Interviewer: What is the target, and where does the binder sit?

Designer: It is a PqqD family protein of the HPr-rel-A system, from Rubrivivax. The site spans exposed strands, an acidic loop and neighbouring helices. Every structure and change in binding here comes from a computational model judging predicted interfaces, not from measurement.

Interviewer: The target sequence is: MLWMLAPRPAVLLRTWDDDASGIAYDDRNGDTFVLGPLALELITMLHEGGARAPEALLAELARGLGGQAPATLAADIEAELARLSERGLVLSLPST

The 86-residue minibinder starts as: HRRRTIRERILEAYEKKEPLVGPIVELKIPPAAFKDDRAKYSLEINGKVFPPMPLVEAVGVISNLALNRRVQASDDVEIKFRAVDQ

Predicted structure:
Amino acid sequence: MLWMLAPRPAVLLRTWDDDASGIAYDDRNGDTFVLGPLALELITMLHEGGARAPEALLAELARGLGGQAPATLAADIEAELARLSERGLVLSLPST
Amino acid sequence: HRRRTIRERILEAYEKKEPLVGPIVELKIPPAAFKDDRAKYSLEINGKVFPPMPLVEAVGVISNLALNRRVQASDDVEIKFRAVDQ
Repeated sequence: MLWMLAPRPAVLLRTWDDDASGIAYDDRNGDTFVLGPLALELITMLHEGGARAPEALLAELARGLGGQAPATLAADIEAELARLSERGLVLSLPST
Repeated sequence: HRRRTIRERILEAYEKKEPLVGPIVELKIPPAAFKDDRAKYSLEINGKVFPPMPLVEAVGVISNLALNRRVQASDDVEIKFRAVDQ
């Protein structure tokens, strides 16, 4: 299974470093989604690297965190991707 | 733009066993207000009215609420949000 950003021109990202918060904004209709740090990072990784398996996202985050992945990170990545998909921000592509 | 700050927040949340994921709050921001850096926003949470504030402040309050388990905001929180005329 691969995850990717929903096709354009769907959303713009705006981030604020101070609170590690941000939004995805659809400038066609004003729809706005408030995103936490994991959602922001996942969207950023997909934006920069294209479609990726959840295992690849986990591996990259683990490297960025100094090599020690928290035990629940894999499950949190999948849960956050599912929430983003429910809002139309990402898509999953079946492996089969 | 700096991935390191976000990733450091992710690590800190796991070390402190704080929630890292939470409900995604949906708002509506008219394009005219979004493009105006001076636009202010009205925010009301469960009857508490905040002074009009810039977008970054409103997003920070909402994001903190969504992630902070103390108030359980995603369960039964009523959020009113709109761009203020000006």

What happens with binder edits L11R and E26Q?

Designer: L11 grazes target L65, while E26 rests on target F33 and forms a salt bridge with R87. The mutant scores above the start and becomes the parent sequence, the base for further edits. R11 lies against target L65, and Q26 trades the salt bridge for a hydrogen bond to target D31. A neutral amide may suit that acidic neighbour, though neither edit is isolated.

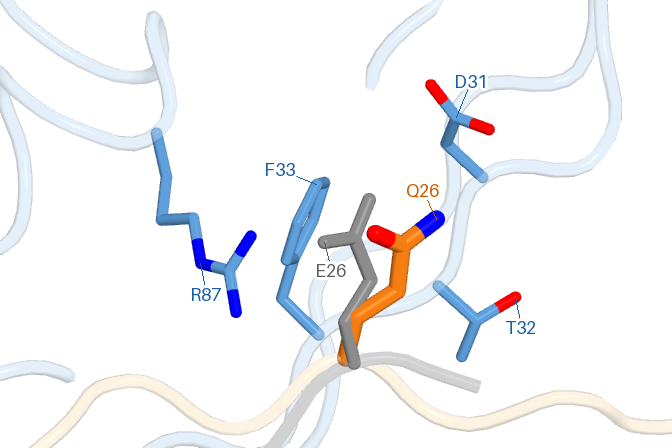
E26Q, with the old side chain gray, the new one orange, and target D31, F33 and R87 blue. Each close-up shows one of several predicted models, with close polar atoms joined by dashes; the text counts only contacts that most of the models share.

Interviewer: What about I6V and Y14F, in the first helix?

Designer: I6 touches target P37, L40 and E41; Y14 meets target P70 and L73 and hydrogen-bonds to D76. This is a poorer predicted binder. V6 keeps only target P37, and F14 adds target L65 but lacks the hydroxyl for D76. Either loss could matter.

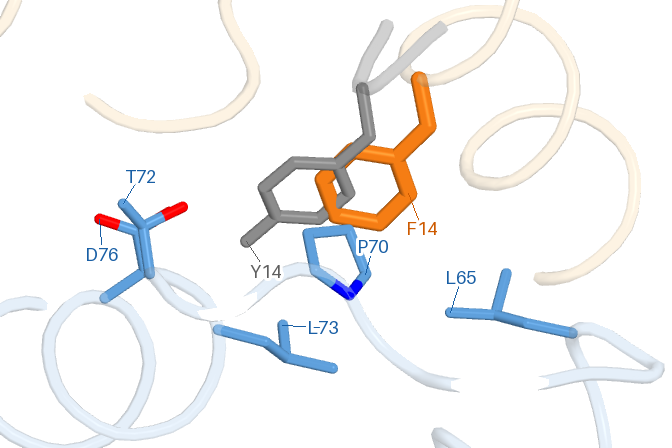
Y14F beside target P70, L73 and D76.

Interviewer: And R2N with I29L?

Designer: R2 has no lasting contact, and loop residue I29 touches target T32. By the model, this mutant is more likely to bind, so both edits carry forward. N2 reaches target D17, while L29 adds target Y25 and a backbone hydrogen bond to G30. A better fit at either spot could explain it.

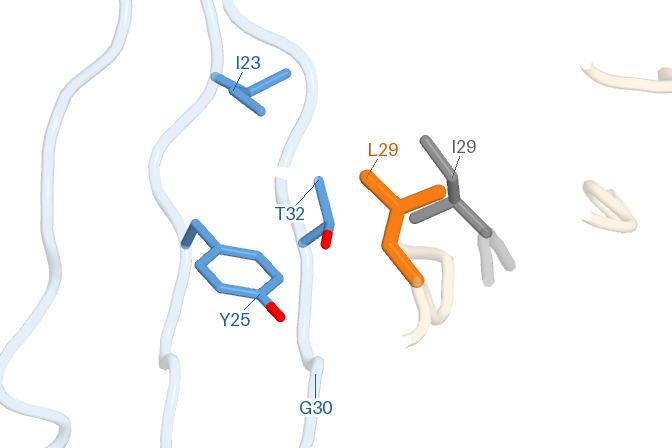
I29L with target Y25, G30 and T32.

Interviewer: How do R7L and I62V fare?

Designer: R7 forms salt bridges with target E41 and E60 and touches G64; I62, in the third helix, covers target V34. The mutant scores far below the parent sequence. L7 still touches target E41 and G64 without the bridges, and V62 keeps target V34. Leucine beside acids, or thinner packing from valine, may be costly.

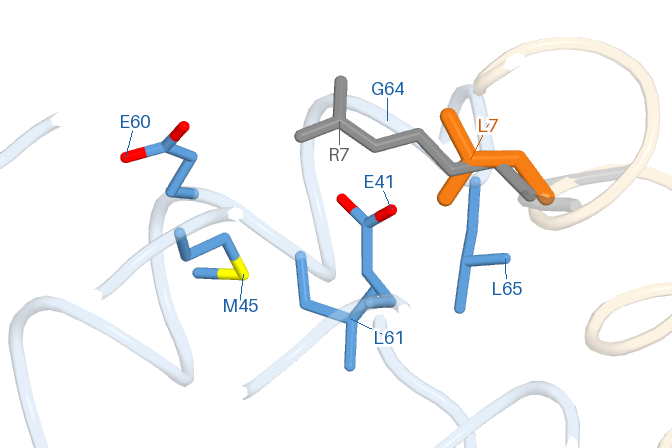
R7L near target E41, E60 and G64.

Interviewer: Suppose R7L comes with G22S instead?

Designer: R7 has those same bridges, and the backbone of loop residue G22 hydrogen-bonds to target E80. The result is a poorer predicted binder. S22 keeps that bond, while L7 again loses the bridges. Suspicion falls on leucine, which may shield target E41 from water, but it never appears alone.

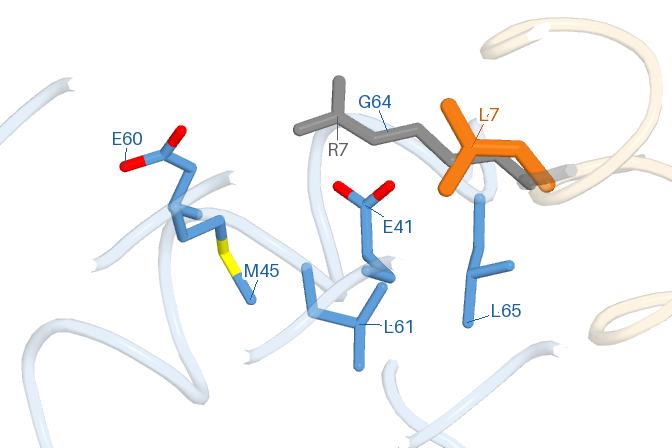
R7L among target E41, E60, L61 and G64.

Interviewer: What of N2R, R9P, L20M and P31S together?

Designer: In that order, the old residues touch target D17, A20, L38 and, faintly, Y25. The model rates this mutant less likely to bind. R2 loses its contact, although P9 adds target D19 and P37, M20 adds target P37, and the S31 backbone bonds to target Y25. Contacts shift along the first helix, suggesting that proline disturbs it.

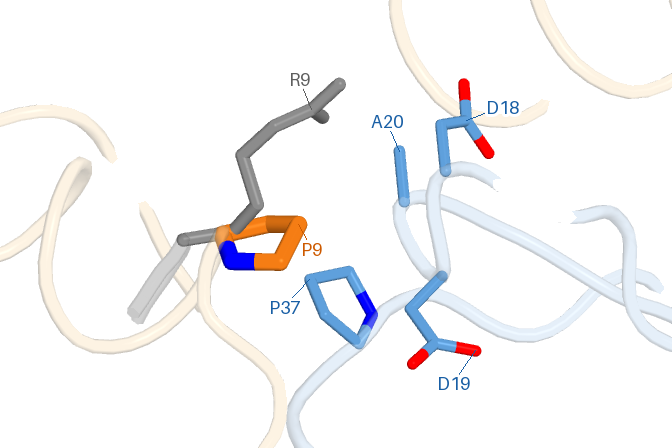
R9P beside target D19, A20 and P37.

Interviewer: And R3K with Q26R?

Designer: R3 pairs with target E41, E48 and E60 and touches T44. Q26 rests on target F33 and now hydrogen-bonds to R87. This is a much poorer predicted binder. R26 gains a salt bridge to target D31, but K3 holds nothing steadily. Lysine may be unable to replace arginine's broad, branched tip, or R26 may sit badly near target R87.

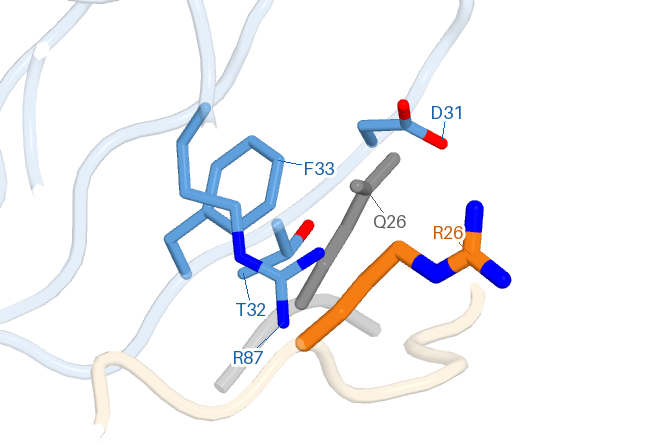
Q26R with target D31, F33 and R87.

Interviewer: What do Q26E, L27I, K28P and S63A do?

Designer: Q26 meets target F33 and R87, and L27 pairs backbones with target T32. K28 engages target N29, G30 and D31, while S63 skims target V34 to G36. The mutant scores below the parent sequence. I27 adds target V34 and A63 stays marginal, but E26 puts negative charge near target D31, and P28 has no stable partner. Repulsion or a proline-distorted loop could be responsible.

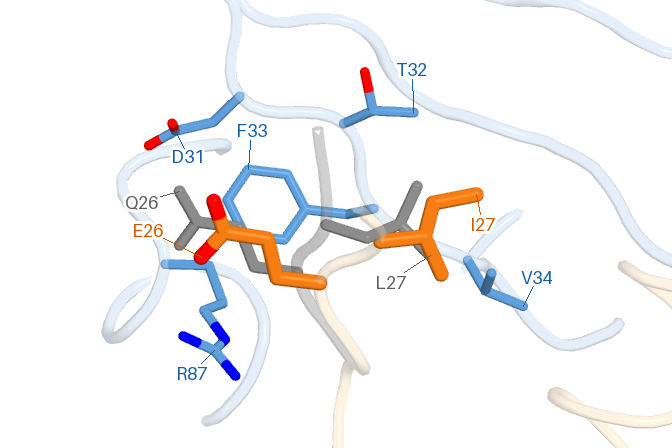
Q26E and L27I along target D31, T32, F33 and V34.

Interviewer: How about K28N, L29I, V56K and A73G?

Designer: K28 has its salt bridge to target D31, and L29 touches target Y25 and T32. V56 meets target W16 and D19, and A73 brushes target R87. Binding is less likely, by the model. N28 loses the bridge and G73 loses contact, yet I29 keeps its partners and K56 pairs with target D18. These mixed changes reveal no clear cause.

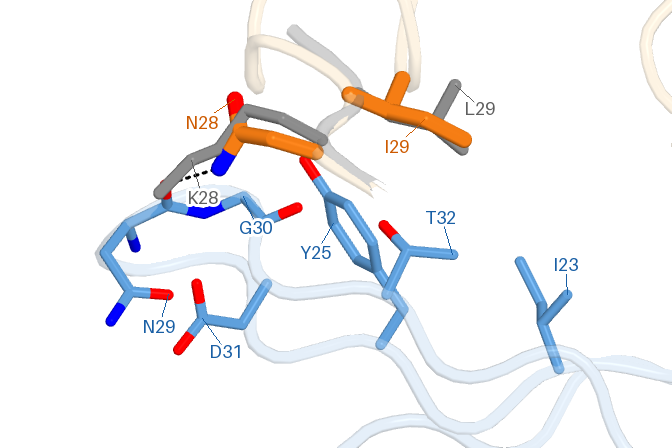
K28N and L29I near target Y25, G30, D31 and T32.

Interviewer: And R9H with R11M?

Designer: R9 leans on target A20, and R11 on target L65. The pair makes a poorer predicted binder. Both contacts survive, though binder G22 loses its bond to target E80. Perhaps removing positive charge is unhelpful against this acidic target.

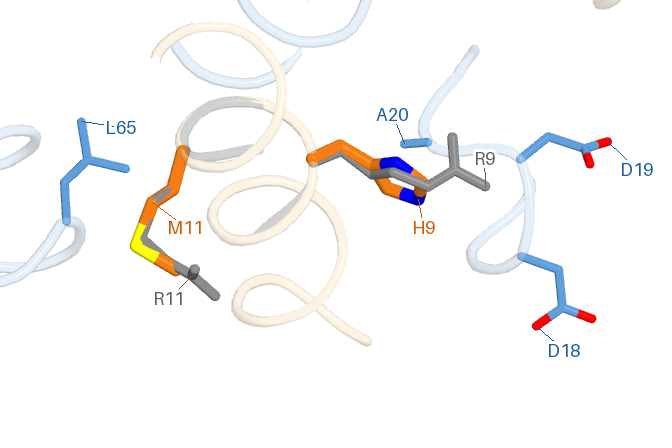
R9H and R11M with target D19, A20 and L65.

Interviewer: What comes of H1S, I6V, L27I and F34L?

Designer: H1 has no regular partner, I6 touches target A20, P37 and L40, and L27 lies along target T32. F34, in the second helix, covers target L12, R14, I23 and Y25. This mutant scores above the parent sequence and replaces it. S1 grazes target D17, V6 swaps target L40 for E41, I27 adds target V34, and L34 gives up only target L12. Binder N2 and T5 gain hydrogen bonds to the acidic loop's backbone. Those bonds and the added strand packing may outweigh losses at binder K28 and L29, but no single edit earns the credit.

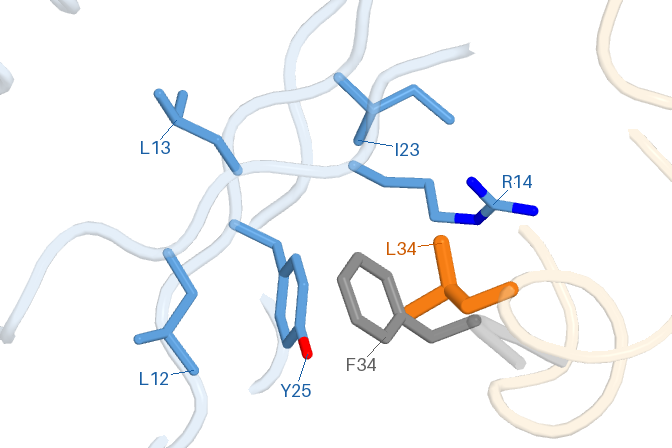
F34L against target R14, I23 and Y25.

Interviewer: What about the loop edits G22D and D37M?

Designer: G22 has its backbone bond to target E80; D37 forms a salt bridge with target R14 and a hydrogen bond with W16. The model finds this mutant far less likely to bind. D22 shifts to target G36 and R83, and M37 hardly reaches target R14. Losing the charge pair may hurt, as may replacing a flexible glycine.

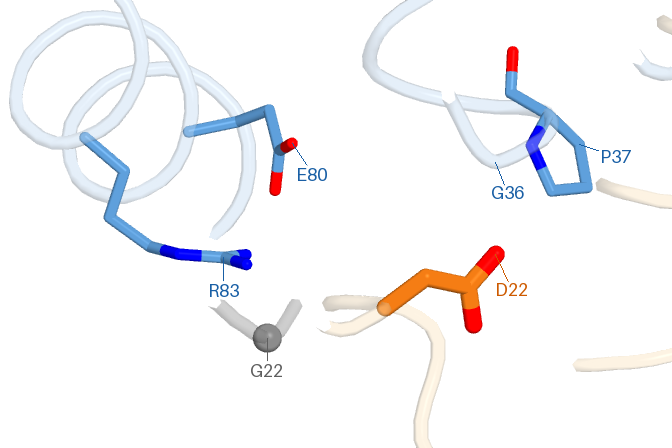
G22D among target G36, E80 and R83.

Interviewer: And T5K, Q26W, L34W and S63Y?

Designer: T5 bonds to the backbone of target D17, and Q26 touches target F33. L34 meets target R14, I23 and Y25, and S63 hydrogen-bonds to target S21. Together they score far below the parent sequence. W26 bonds to target D31, W34 spreads onto target L12 and L13, and Y63 reaches target G36 and P37. However, binder positions 5, 34 and 63 lose their hydrogen bonds, so the extra bulk may spoil the fit.

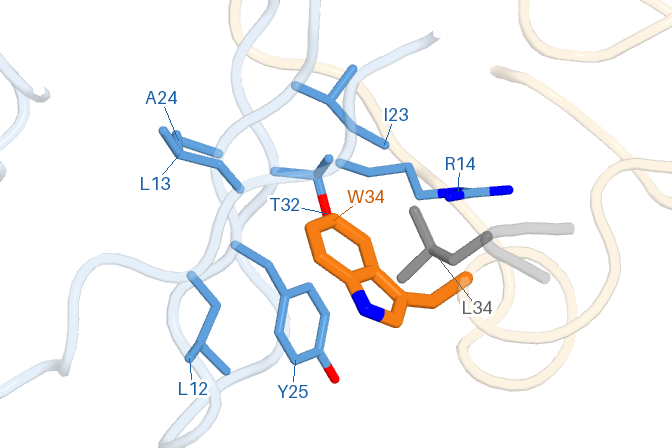
L34W with target L12, L13, R14, I23 and Y25.

Interviewer: How do R7E and V56P compare?

Designer: R7 bridges to target E41 and E60, and V56 touches target W16 and D19. The mutant scores about level with the parent sequence, which stays. E7 sits near the like charge of target E41, P56 keeps target W16, and binder D37 and V59 gain packing. The contacts don't readily explain this tolerance, but the R7 bridges appear dispensable here, so their loss alone may not explain the leucine mutants.

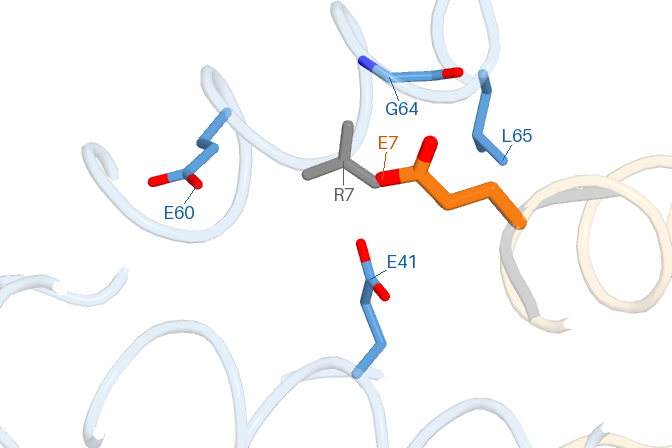
R7E beside target E41, E60 and G64.

Interviewer: What happens with V6I and V21F?

Designer: V6 touches target A20, P37 and E41, while loop residue V21 sits against target D76, A79 and R83. Predicted binding is much poorer. I6 adds target L40, F21 trades target A79 for E80, and binder N2 and T5 lose their bonds to the acidic loop. Since earlier parent sequences carry I6, the bulky ring seems the likelier problem.

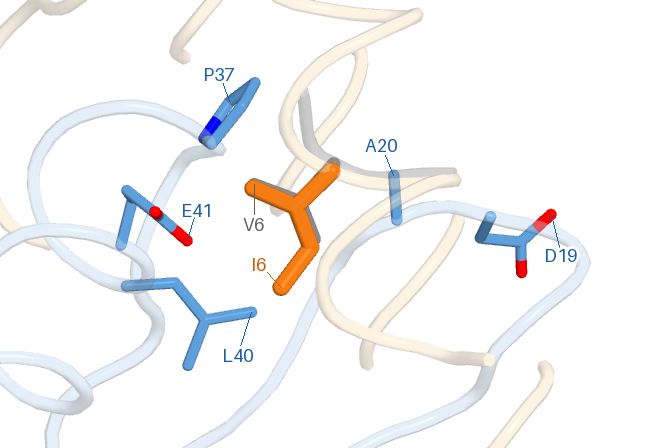
V6I near target A20, P37, L40 and E41.

Interviewer: And L20I with I27V?

Designer: L20 contacts target L38, and I27 covers target T32 and V34. This mutant is less likely to bind, by the model. I20 moves to target P37, and V27 keeps its backbone pairing but no longer reaches target V34. Side-chain shape and length plausibly matter at these spots.

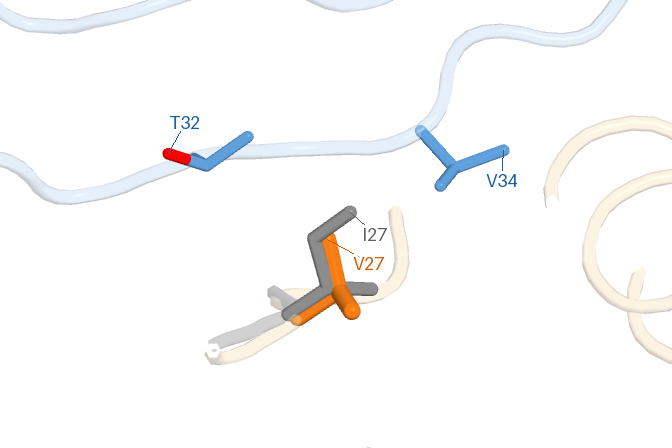
I27V beside target T32 and V34.

Interviewer: What about R3S, I10K, R11Y and L34F?

Designer: R3 pairs with target E41 and E48, and I10 nestles among target P37, L38, E41 and L65. R11 holds target L65, and L34 meets target R14, I23 and Y25. The mutant scores far below the parent sequence. S3 and K10 lose steady contact, Y11 shifts to target E41, and F34 regains target L12. The likeliest cause is the first helix losing both charged and hydrophobic anchors.

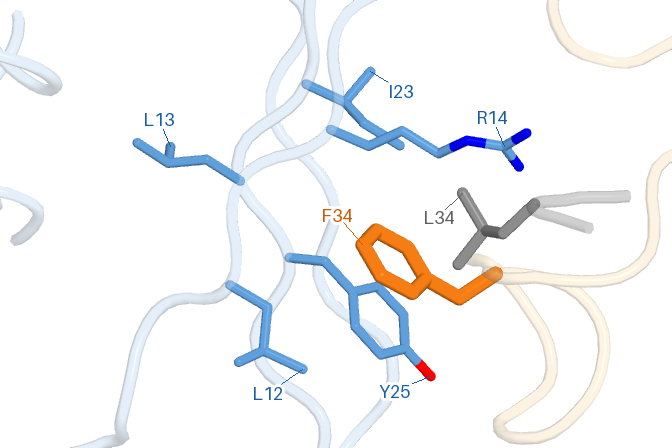
L34F with target L12, R14, I23 and Y25.

Interviewer: Which design is best overall?

Designer: The one carrying H1S, R2N, I6V, L11R, E26Q, L27I, I29L and F34L. It is a far better predicted binder than the start, with a confidently modelled interface.

Its sequence is: SNRRTVRERIREAYEKKEPLVGPIVQIKLPPAALKDDRAKYSLEINGKVFPPMPLVEAVGVISNLALNRRVQASDDVEIKFRAVDQ

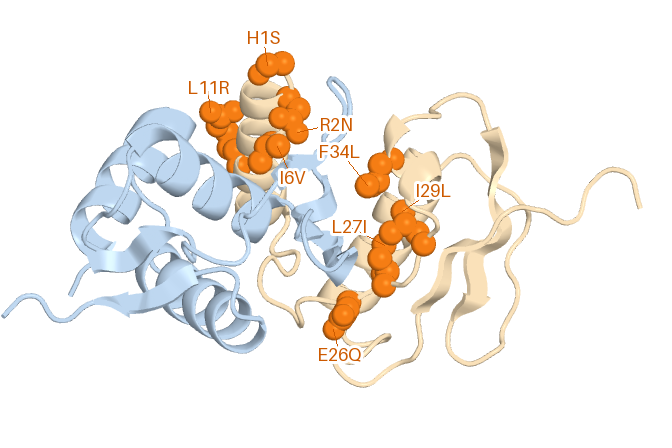
The whole complex, with the target pale blue, the binder pale orange, and side chains that differ from the start as orange spheres.

Interviewer: So what does this target want from a binder?

Designer: The predictions favor a first helix with arginine at 3 facing target E41 and E48, aliphatic residues at 6 and 10 around target P37, and tyrosine at 14 reaching target D76. Small polar residues at 2 and 5 suit the acidic loop's backbone.

Along the binder's loop, they favor leucine at 20, valine at 21, glycine at 22, neutral glutamine at 26, and isoleucine at 27 to reach target V34. Binder I24, never edited, lies against target F33 and L84. Further on, leucines at 29 and 34 cover the target's strands, aspartate at 37 pairs with target R14, and binder L55, V56 and V59 gather on target W16.

They disfavor prolines at 9 and 28, leucine at 7, lysine at 3 or 10, and large rings at 21, 26 and 63. Each of these preferences is an inference, because every mutant combines edits.